Nanobody design against a Leptospira RHS repeat protein

The target is an RHS repeat domain-containing protein from Leptospira santarosai, possibly just one domain of it. The site spans several strands and neighboring loops, mixing hydrophobic and polar side chains.

Target sequence: VNTNGILPGYCNKDIVENINYNEFGQTATVTLGNGIATYYSYDVKGRMIRLNSSGDVNGNTKVLQDAVYSFNPNNNITNISNTTT

Starting nanobody: EVQLVESGGGLVRAGGSLRLSCAASLRISGILLLIFGWFRQDPGKEREFVAAIELETGLTSYPDSVKGRFTISKDNARNAVYLQMNNLKPEDTAVYYCAVVVLRLLPLSLKTYWGQGTQVTVSS

Predicted structure:
């Protein structure tokens, strides 16, 4: 089922509005039709170190997720710090 | 990963009211709950849209068949939504399903999770 079949009979609108990629082809931002965007940050080795979903909803800025990842030298995650407000 | 539990169904006389509840349990980070919906289905027919609420905006939507009688609402503290059904009619008899549209951020995907349903029966 494509995005148009996600809730049968509900008004079809684009839930995911846009996806931007960085120069290495990795996802950099995802913009939703409801005003929320997700920002992906990467270190110099190309590992994702931050995931932030936030937006301006009804005139108020909200942070839905803000996850920060730490890695050891073997590219294994050693810590995830996640805050929401 | 996302589980939905409906409750509140039952038998009621025409003109009566019921309140359905749907609670979502979350097991992992990196997902966003975007839209809750209520649907209903008679045996042998397609599921019929009944109500939806966009969680972050509070925007609601209803078909004409229930507008003014049914109200969807959310409980921010409990990851729950409710369907208040007033002035019930025999044609409202159905199994009612809760659904949630979930965006998974890693890898990026969009999926709808459905509850198992709760029976609503409206007698004359």
């Amino acid at each position: 089922v494509n995005t148009n079949g996600i809730l049968p009979g509900y008004c079809n609108k684009d839930i995911v509005e846009n996806i931007n990629y960085n120069e290495f082809g990795q996802t950099a931002t995802v913009t939703l039709g409801n005003g929320i965007a997700t920002y992906y940050s990467y270190d110099v080795k190309g590992r994702m170190i931050r995931l932030n979903s936030s937006g301006d909803v009804n005139g108020n800025t909200k942070v839905l997720q803000d996850a920060v990842y730490s890695f050891n030298p073997n590219n294994n995650i050693t810590n995830i710090s996640n805050t929401t407000t | 990963e996302v589980q939905l539990v409906e409750s509140g169904g039952g038998l009621v006389r025409a003109g009566g009211s019921l309140r359905l509840s749907c609670a979502a349990s979350l097991r992992i980070s990196g997902i966003l709950l975007l839209i809750f919906g209520w649907f209903r289905q008679d045996p042998g027919k397609e599921r019929e849209f009944v109500a939806a609420i966009e969680l972050e905006t509070g925007l609601t939507s209803y078909p004409d068949s229930v507008k003014g009688r049914f109200t969807i609402s959310k409980d921010n503290a409990r990851n729950a939504v409710y369907l208040q059904m007033n002035n019930l009619k025999p044609e409202d008899t159905a199994v009612y399903y809760c659904a949630v549209v979930v965006l998974r951020l890693l890898p990026l995907s969009l999926k709808t999770y459905w509850g198992q349903g709760t029976q609503v029966t409206v007698s004359s």

Structures and outcomes here come from computation, not from binding measurements. Numbering is sequential along each chain, and residues belong to the nanobody unless marked as the target's. Each design is built from and compared with the baseline, the best so far.

1. In CDR2, E56 forms a salt bridge with target K62 and lies against target V57 and L64. What does E56A do?

Result: The design ranks far lower, with no reliable pose. Alanine loses both charge and reach, and either could matter.

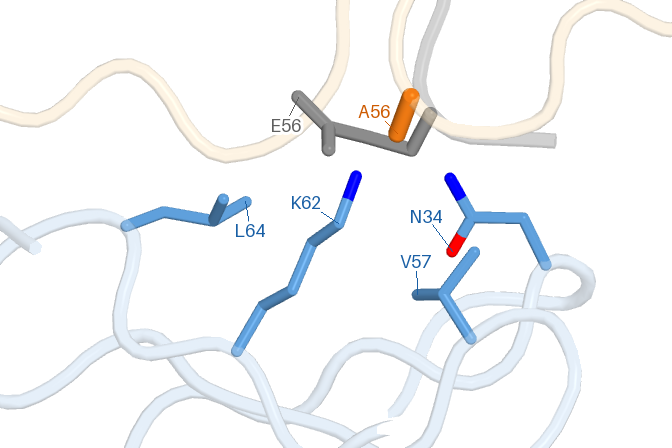
E56A overlaid on the baseline pose near target V57, K62 and L64, with the old side chain gray, the new orange and target residues blue. Here and below, any dashes link polar atoms that lie close in one sampled model; some don't hold up in repeat predictions, and the text doesn't count them.

2. The backbones of G30 and I31 in CDR1 hydrogen-bond to target Q65, E54 bonds to target Y10, and E56 pairs with target K62. How do G30S, I31L, E54L and E56L fare?

Result: Predicted binding is far worse, and the placement is uncertain. Losing the salt bridge again is a plausible contributor.

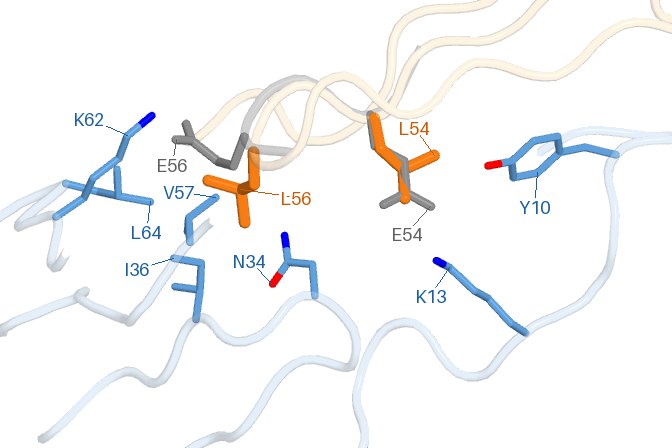
E54L and E56L overlaid on the baseline pose near target Y10 and K62.

3. I31 bonds to target Q65, L34 touches target L32, and in CDR3, L106 meets target M48 while T112 bonds to the target I6 backbone. What follows from I31T, L34F, L106R and T112V?

Result: The ranking is essentially unchanged, and the baseline stays. T31 keeps the backbone bond, F34 moves to target I15 and N34, R106 adds target Y69, and V112 trades its bond for packing on target I6 and L7. Gains and losses may cancel.

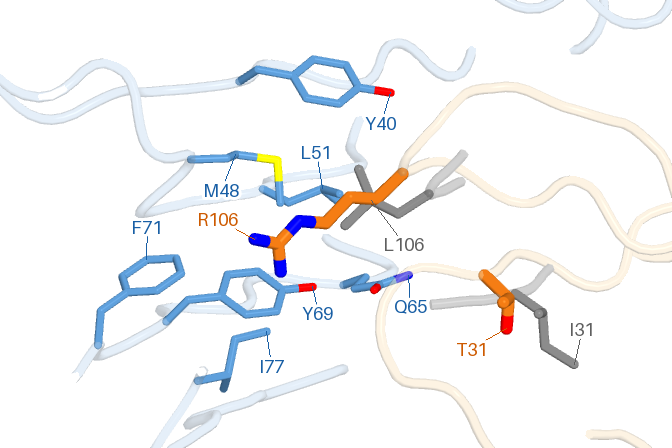
L106R and I31T with target M48, Q65 and Y69.

4. L106 rests on target M48, and L108 on target I19 and V30. What about L106V with L108I?

Result: This design ranks far higher and becomes the baseline. V106 reaches target L51 as well as M48, I108 keeps target V30, and E56 gains a backbone bond to target K62. Side chains that branch near the backbone may seat CDR3 better, though neither mutation is tested alone.

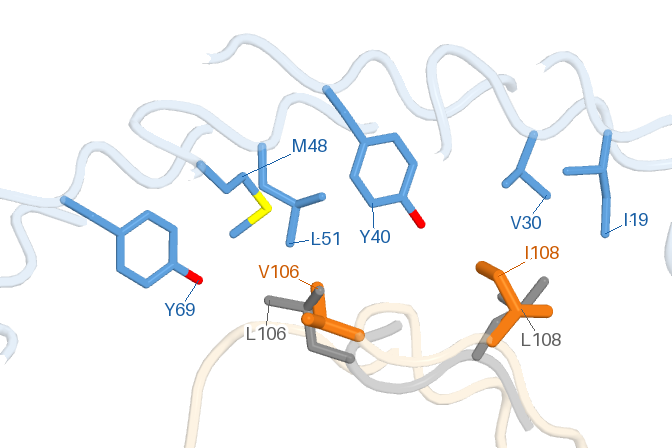
L106V and L108I with target I19, V30, M48 and L51.

5. L32 lies against target S53 and L64, and I108 against target V30. How does L32V with I108F compare?

Result: It ranks far lower and lacks a dependable pose. Valine may be too short, or the ring too bulky.

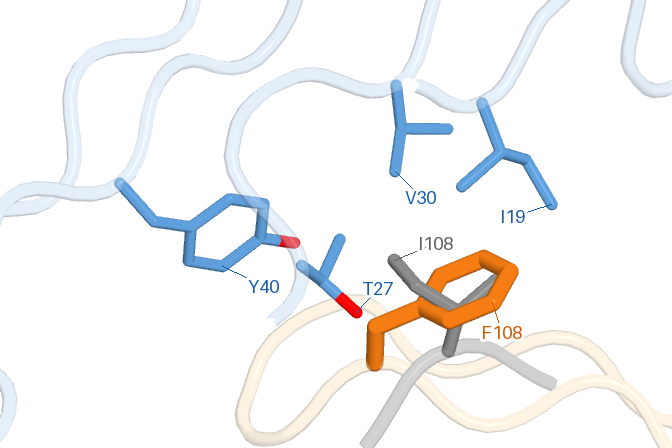
I108F with target I19 and V30.

6. S29 in CDR1 only grazes target Q65, A67, Y69, I80 and N82. What does S29P do?

Result: The design is predicted to bind better and takes over as baseline. P29 settles against target I80 and N82, and E54 regains its bond to target Y10. Proline probably stiffens the loop while supplying a nonpolar surface.

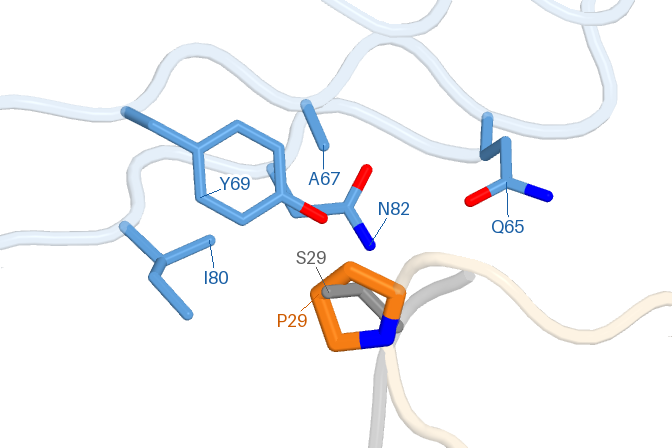
S29P with target A67, I80 and N82.

7. G30 bonds to target Q65, L34 brushes target I15 and L32, S61 in CDR2 meets target Y10, and L110 in CDR3 meets target I15. What comes of G30V, L34P, S61G and L110F?

Result: The ranking falls sharply, and no clear pose emerges. Valine could strain a backbone suited to glycine, or phenylalanine could crowd target I15, but the cause is unresolved.

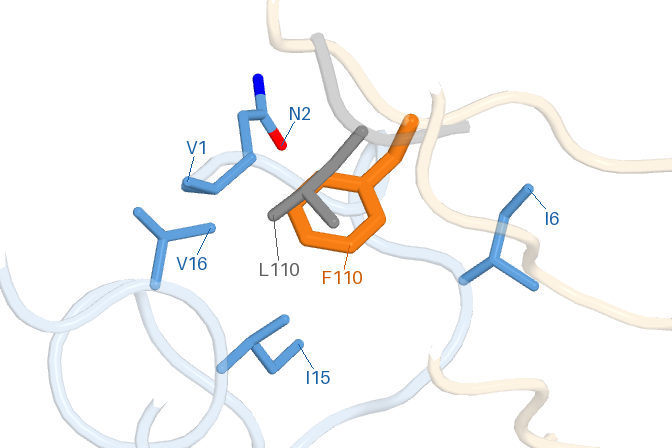
L110F with target I6, I15 and V16.

8. L55 in CDR2 has no lasting target contact, while E56 engages target K62 and L64. How does L55M with E56A perform?

Result: It is predicted to bind far worse. M55 stays unengaged, and A56 touches target I36 and L64 but loses K62. T57 also loses its backbone bond to target N58. As in design 1, glutamate seems to anchor CDR2.

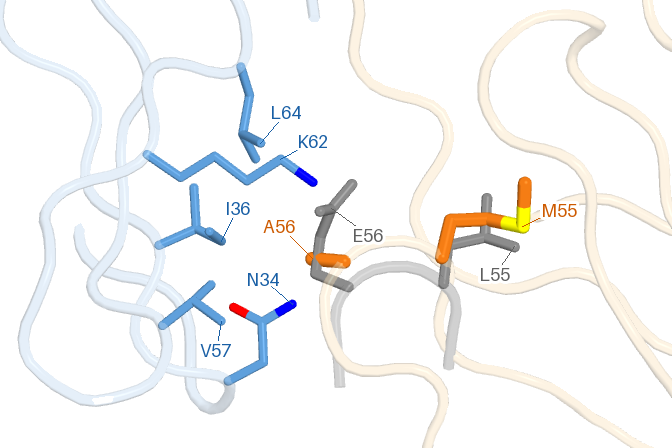
E56A and L55M with target I36, K62 and L64.

9. P29 sits on target I80 and N82, and T112 bonds to the target I6 backbone. What happens with P29N and T112V?

Result: The design ranks lower. N29 hydrogen-bonds to target N82 but leaves I80, and V112 again swaps its bond for packing. Because T112V appeared in the neutral design 3, losing proline is the likelier cost.

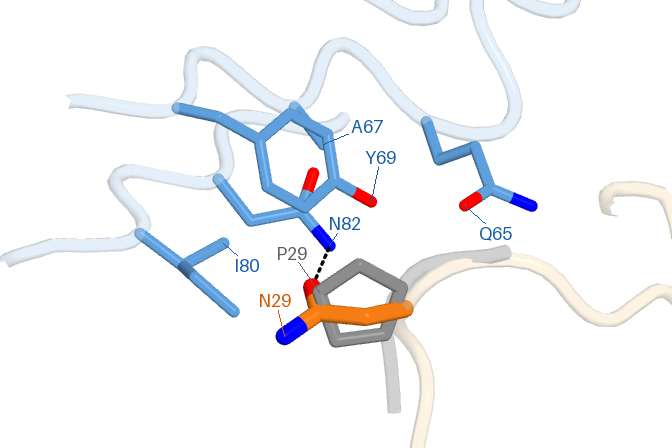
P29N with target I80 and N82.

10. L32 contacts target S53 and L64, and I108 contacts target I19 and V30. Where do L32F and I108D leave the design?

Result: It ranks far lower, without a trustworthy pose. Burying aspartate against nonpolar residues is probably costly, and the ring may not fit.

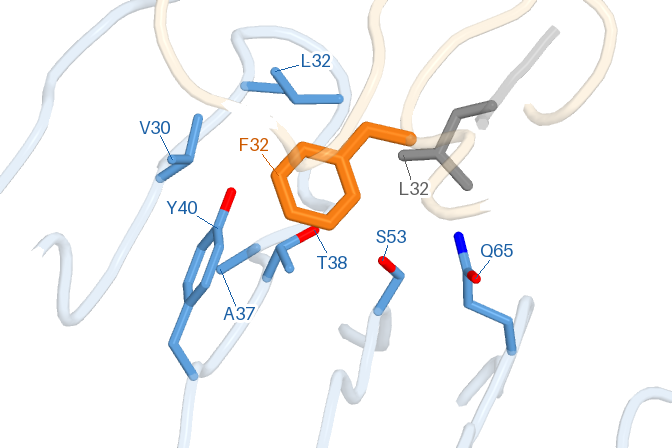
L32F overlaid on the baseline pose near target L32, T38 and S53.

11. L34 skims target I15 and L32, T57 touches target N34 and V57 and bonds to target N58, and L55 and K111 lack steady partners. What do L34P, L55M, T57V and K111S do?

Result: Predicted binding is better, making this the baseline. P34 rests on target I15, M55 remains free, and S111 grazes target I6. V57 keeps only target N34, which E56 now touches and E54 bonds to in place of target Y10. CDR2 may fit better around that asparagine, though no single mutation earns the credit. L34P and L55M evidently need not cause the drops seen in designs 7 and 8.

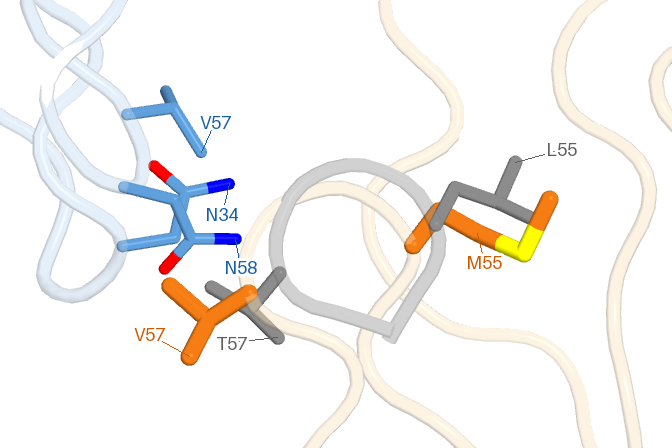
T57V and L55M with target N34, V57 and N58.

12. P29 now touches target A67, G30 bonds to target Q65, V106 covers target M48 and L51, and I108 covers target I19 and V30. How do P29S, G30N, V106L and I108L compare?

Result: The design ranks lower. S29 disengages and N30 loses the backbone bond, while both leucines keep the existing partners and L106 adds target Y40. The loss may therefore lie in CDR1.

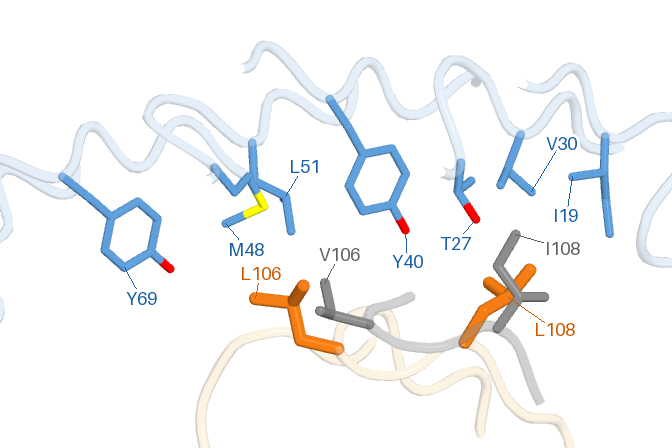
V106L and I108L with target I19, V30, Y40, M48 and L51.

13. E54 bonds to target N34, and V106 lies on target M48 and L51. What is the effect of E54D with V106I?

Result: Predicted binding is worse. Both new residues keep the same partners, though P34 loses target I15. The contacts offer little explanation.

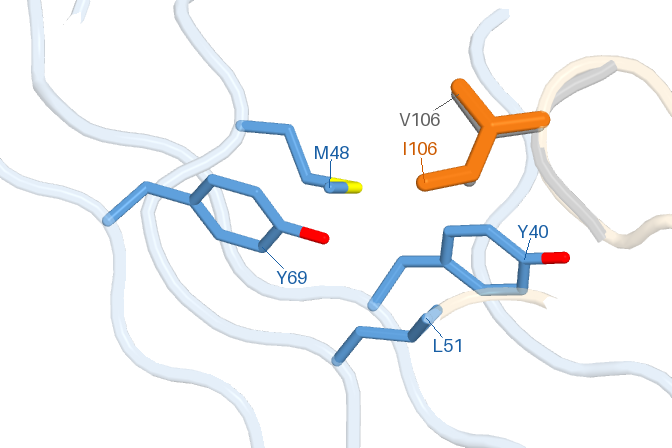
V106I with target M48 and L51.

14. P34 and L110 touch target I15, L103 in CDR3 touches target V16 and L32, and I108 touches target I19 and V30. What about P34A, L103R, I108L and L110I?

Result: The design ranks far lower and cannot be placed reliably. Arginine's charge in a hydrophobic patch is one suspect.

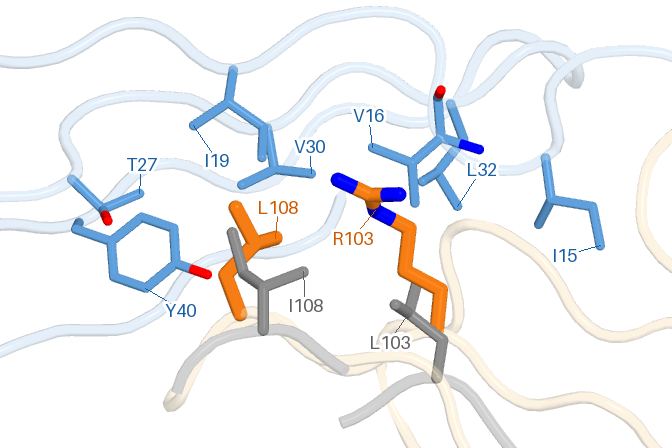
L103R and I108L overlaid on the baseline pose near target V16, I19, V30 and L32.

15. P29 meets target A67, V57 meets target N34, and V106 and I108 cover target M48, L51, I19 and V30. What do P29S, V57T, V106L and I108L bring?

Result: Predicted binding is far worse, with no settled pose. All four restore starting residues, so undoing earlier gains probably contributes, but why the pose is lost is unclear.

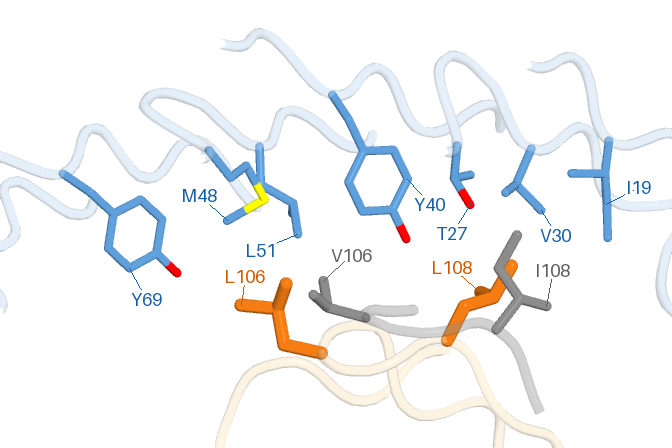
V106L and I108L with target I19, V30, M48 and L51.

16. I35 in CDR1 spans target L7, Y10 and I15, while E56 pairs with target K62 and touches target N34, I36, V57 and L64. How do I35L and E56Y fare?

Result: The design ranks lower. L35 loses target I15, and Y56 keeps only target I36 and L64. An aromatic ring seems a poor substitute for the salt bridge, although I35L may share the blame.

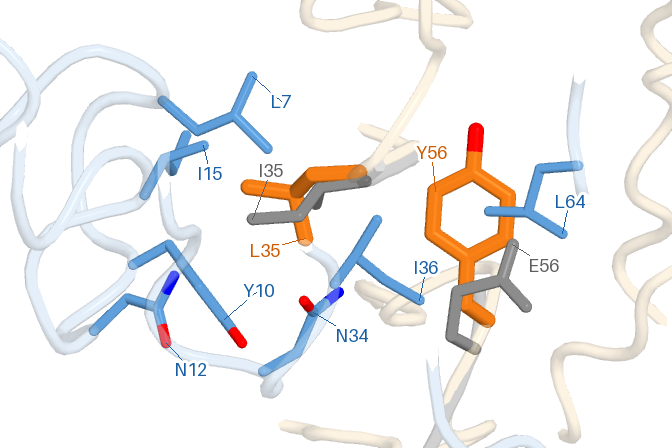
I35L and E56Y with target L7, Y10, I15, I36 and L64.

The best overall is design 11, which ranks far higher than the start and has a confidently modelled interface. It carries S29P, L34P, L55M, T57V, L106V, L108I and K111S.

Final nanobody: EVQLVESGGGLVRAGGSLRLSCAASLRIPGILLPIFGWFRQDPGKEREFVAAIEMEVGLTSYPDSVKGRFTISKDNARNAVYLQMNNLKPEDTAVYYCAVVVLRLVPISLSTYWGQGTQVTVSS

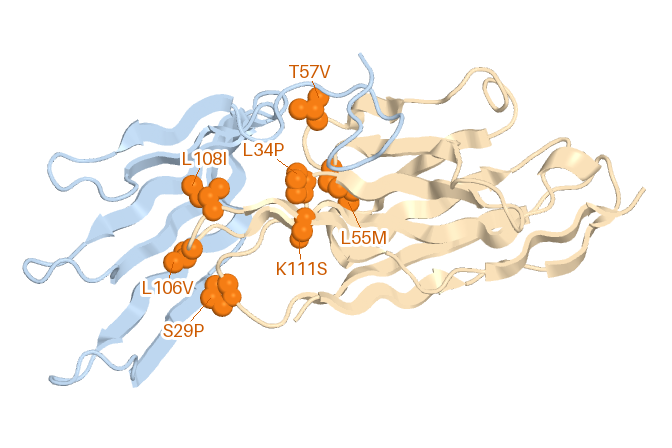
The final complex, with the target pale blue, the nanobody pale orange and mutated side chains as orange spheres.

Against this target, the predictions favor broad hydrophobic packing with well-placed polar anchors. In CDR3, aliphatic L103, L105, V106 and I108 cover the target's strands, with valine at 106 and isoleucine at 108 the favored pair. I35, V101, L110 and framework F39 and F49 cover the target loops from I6 to I15.

CDR2 does best with glutamate at 56, paired with target K62, and with E54 and V57 beside target N34. CDR1 favors proline at 29, alongside G30 bonding to target Q65 and L32 against target S53 and L64.

The clearest change to avoid is replacing E56. The predictions also discourage charge at 103 or 108, aromatic rings at 32, 108 or 110, and shortening L32, though those warnings rest on combined mutations.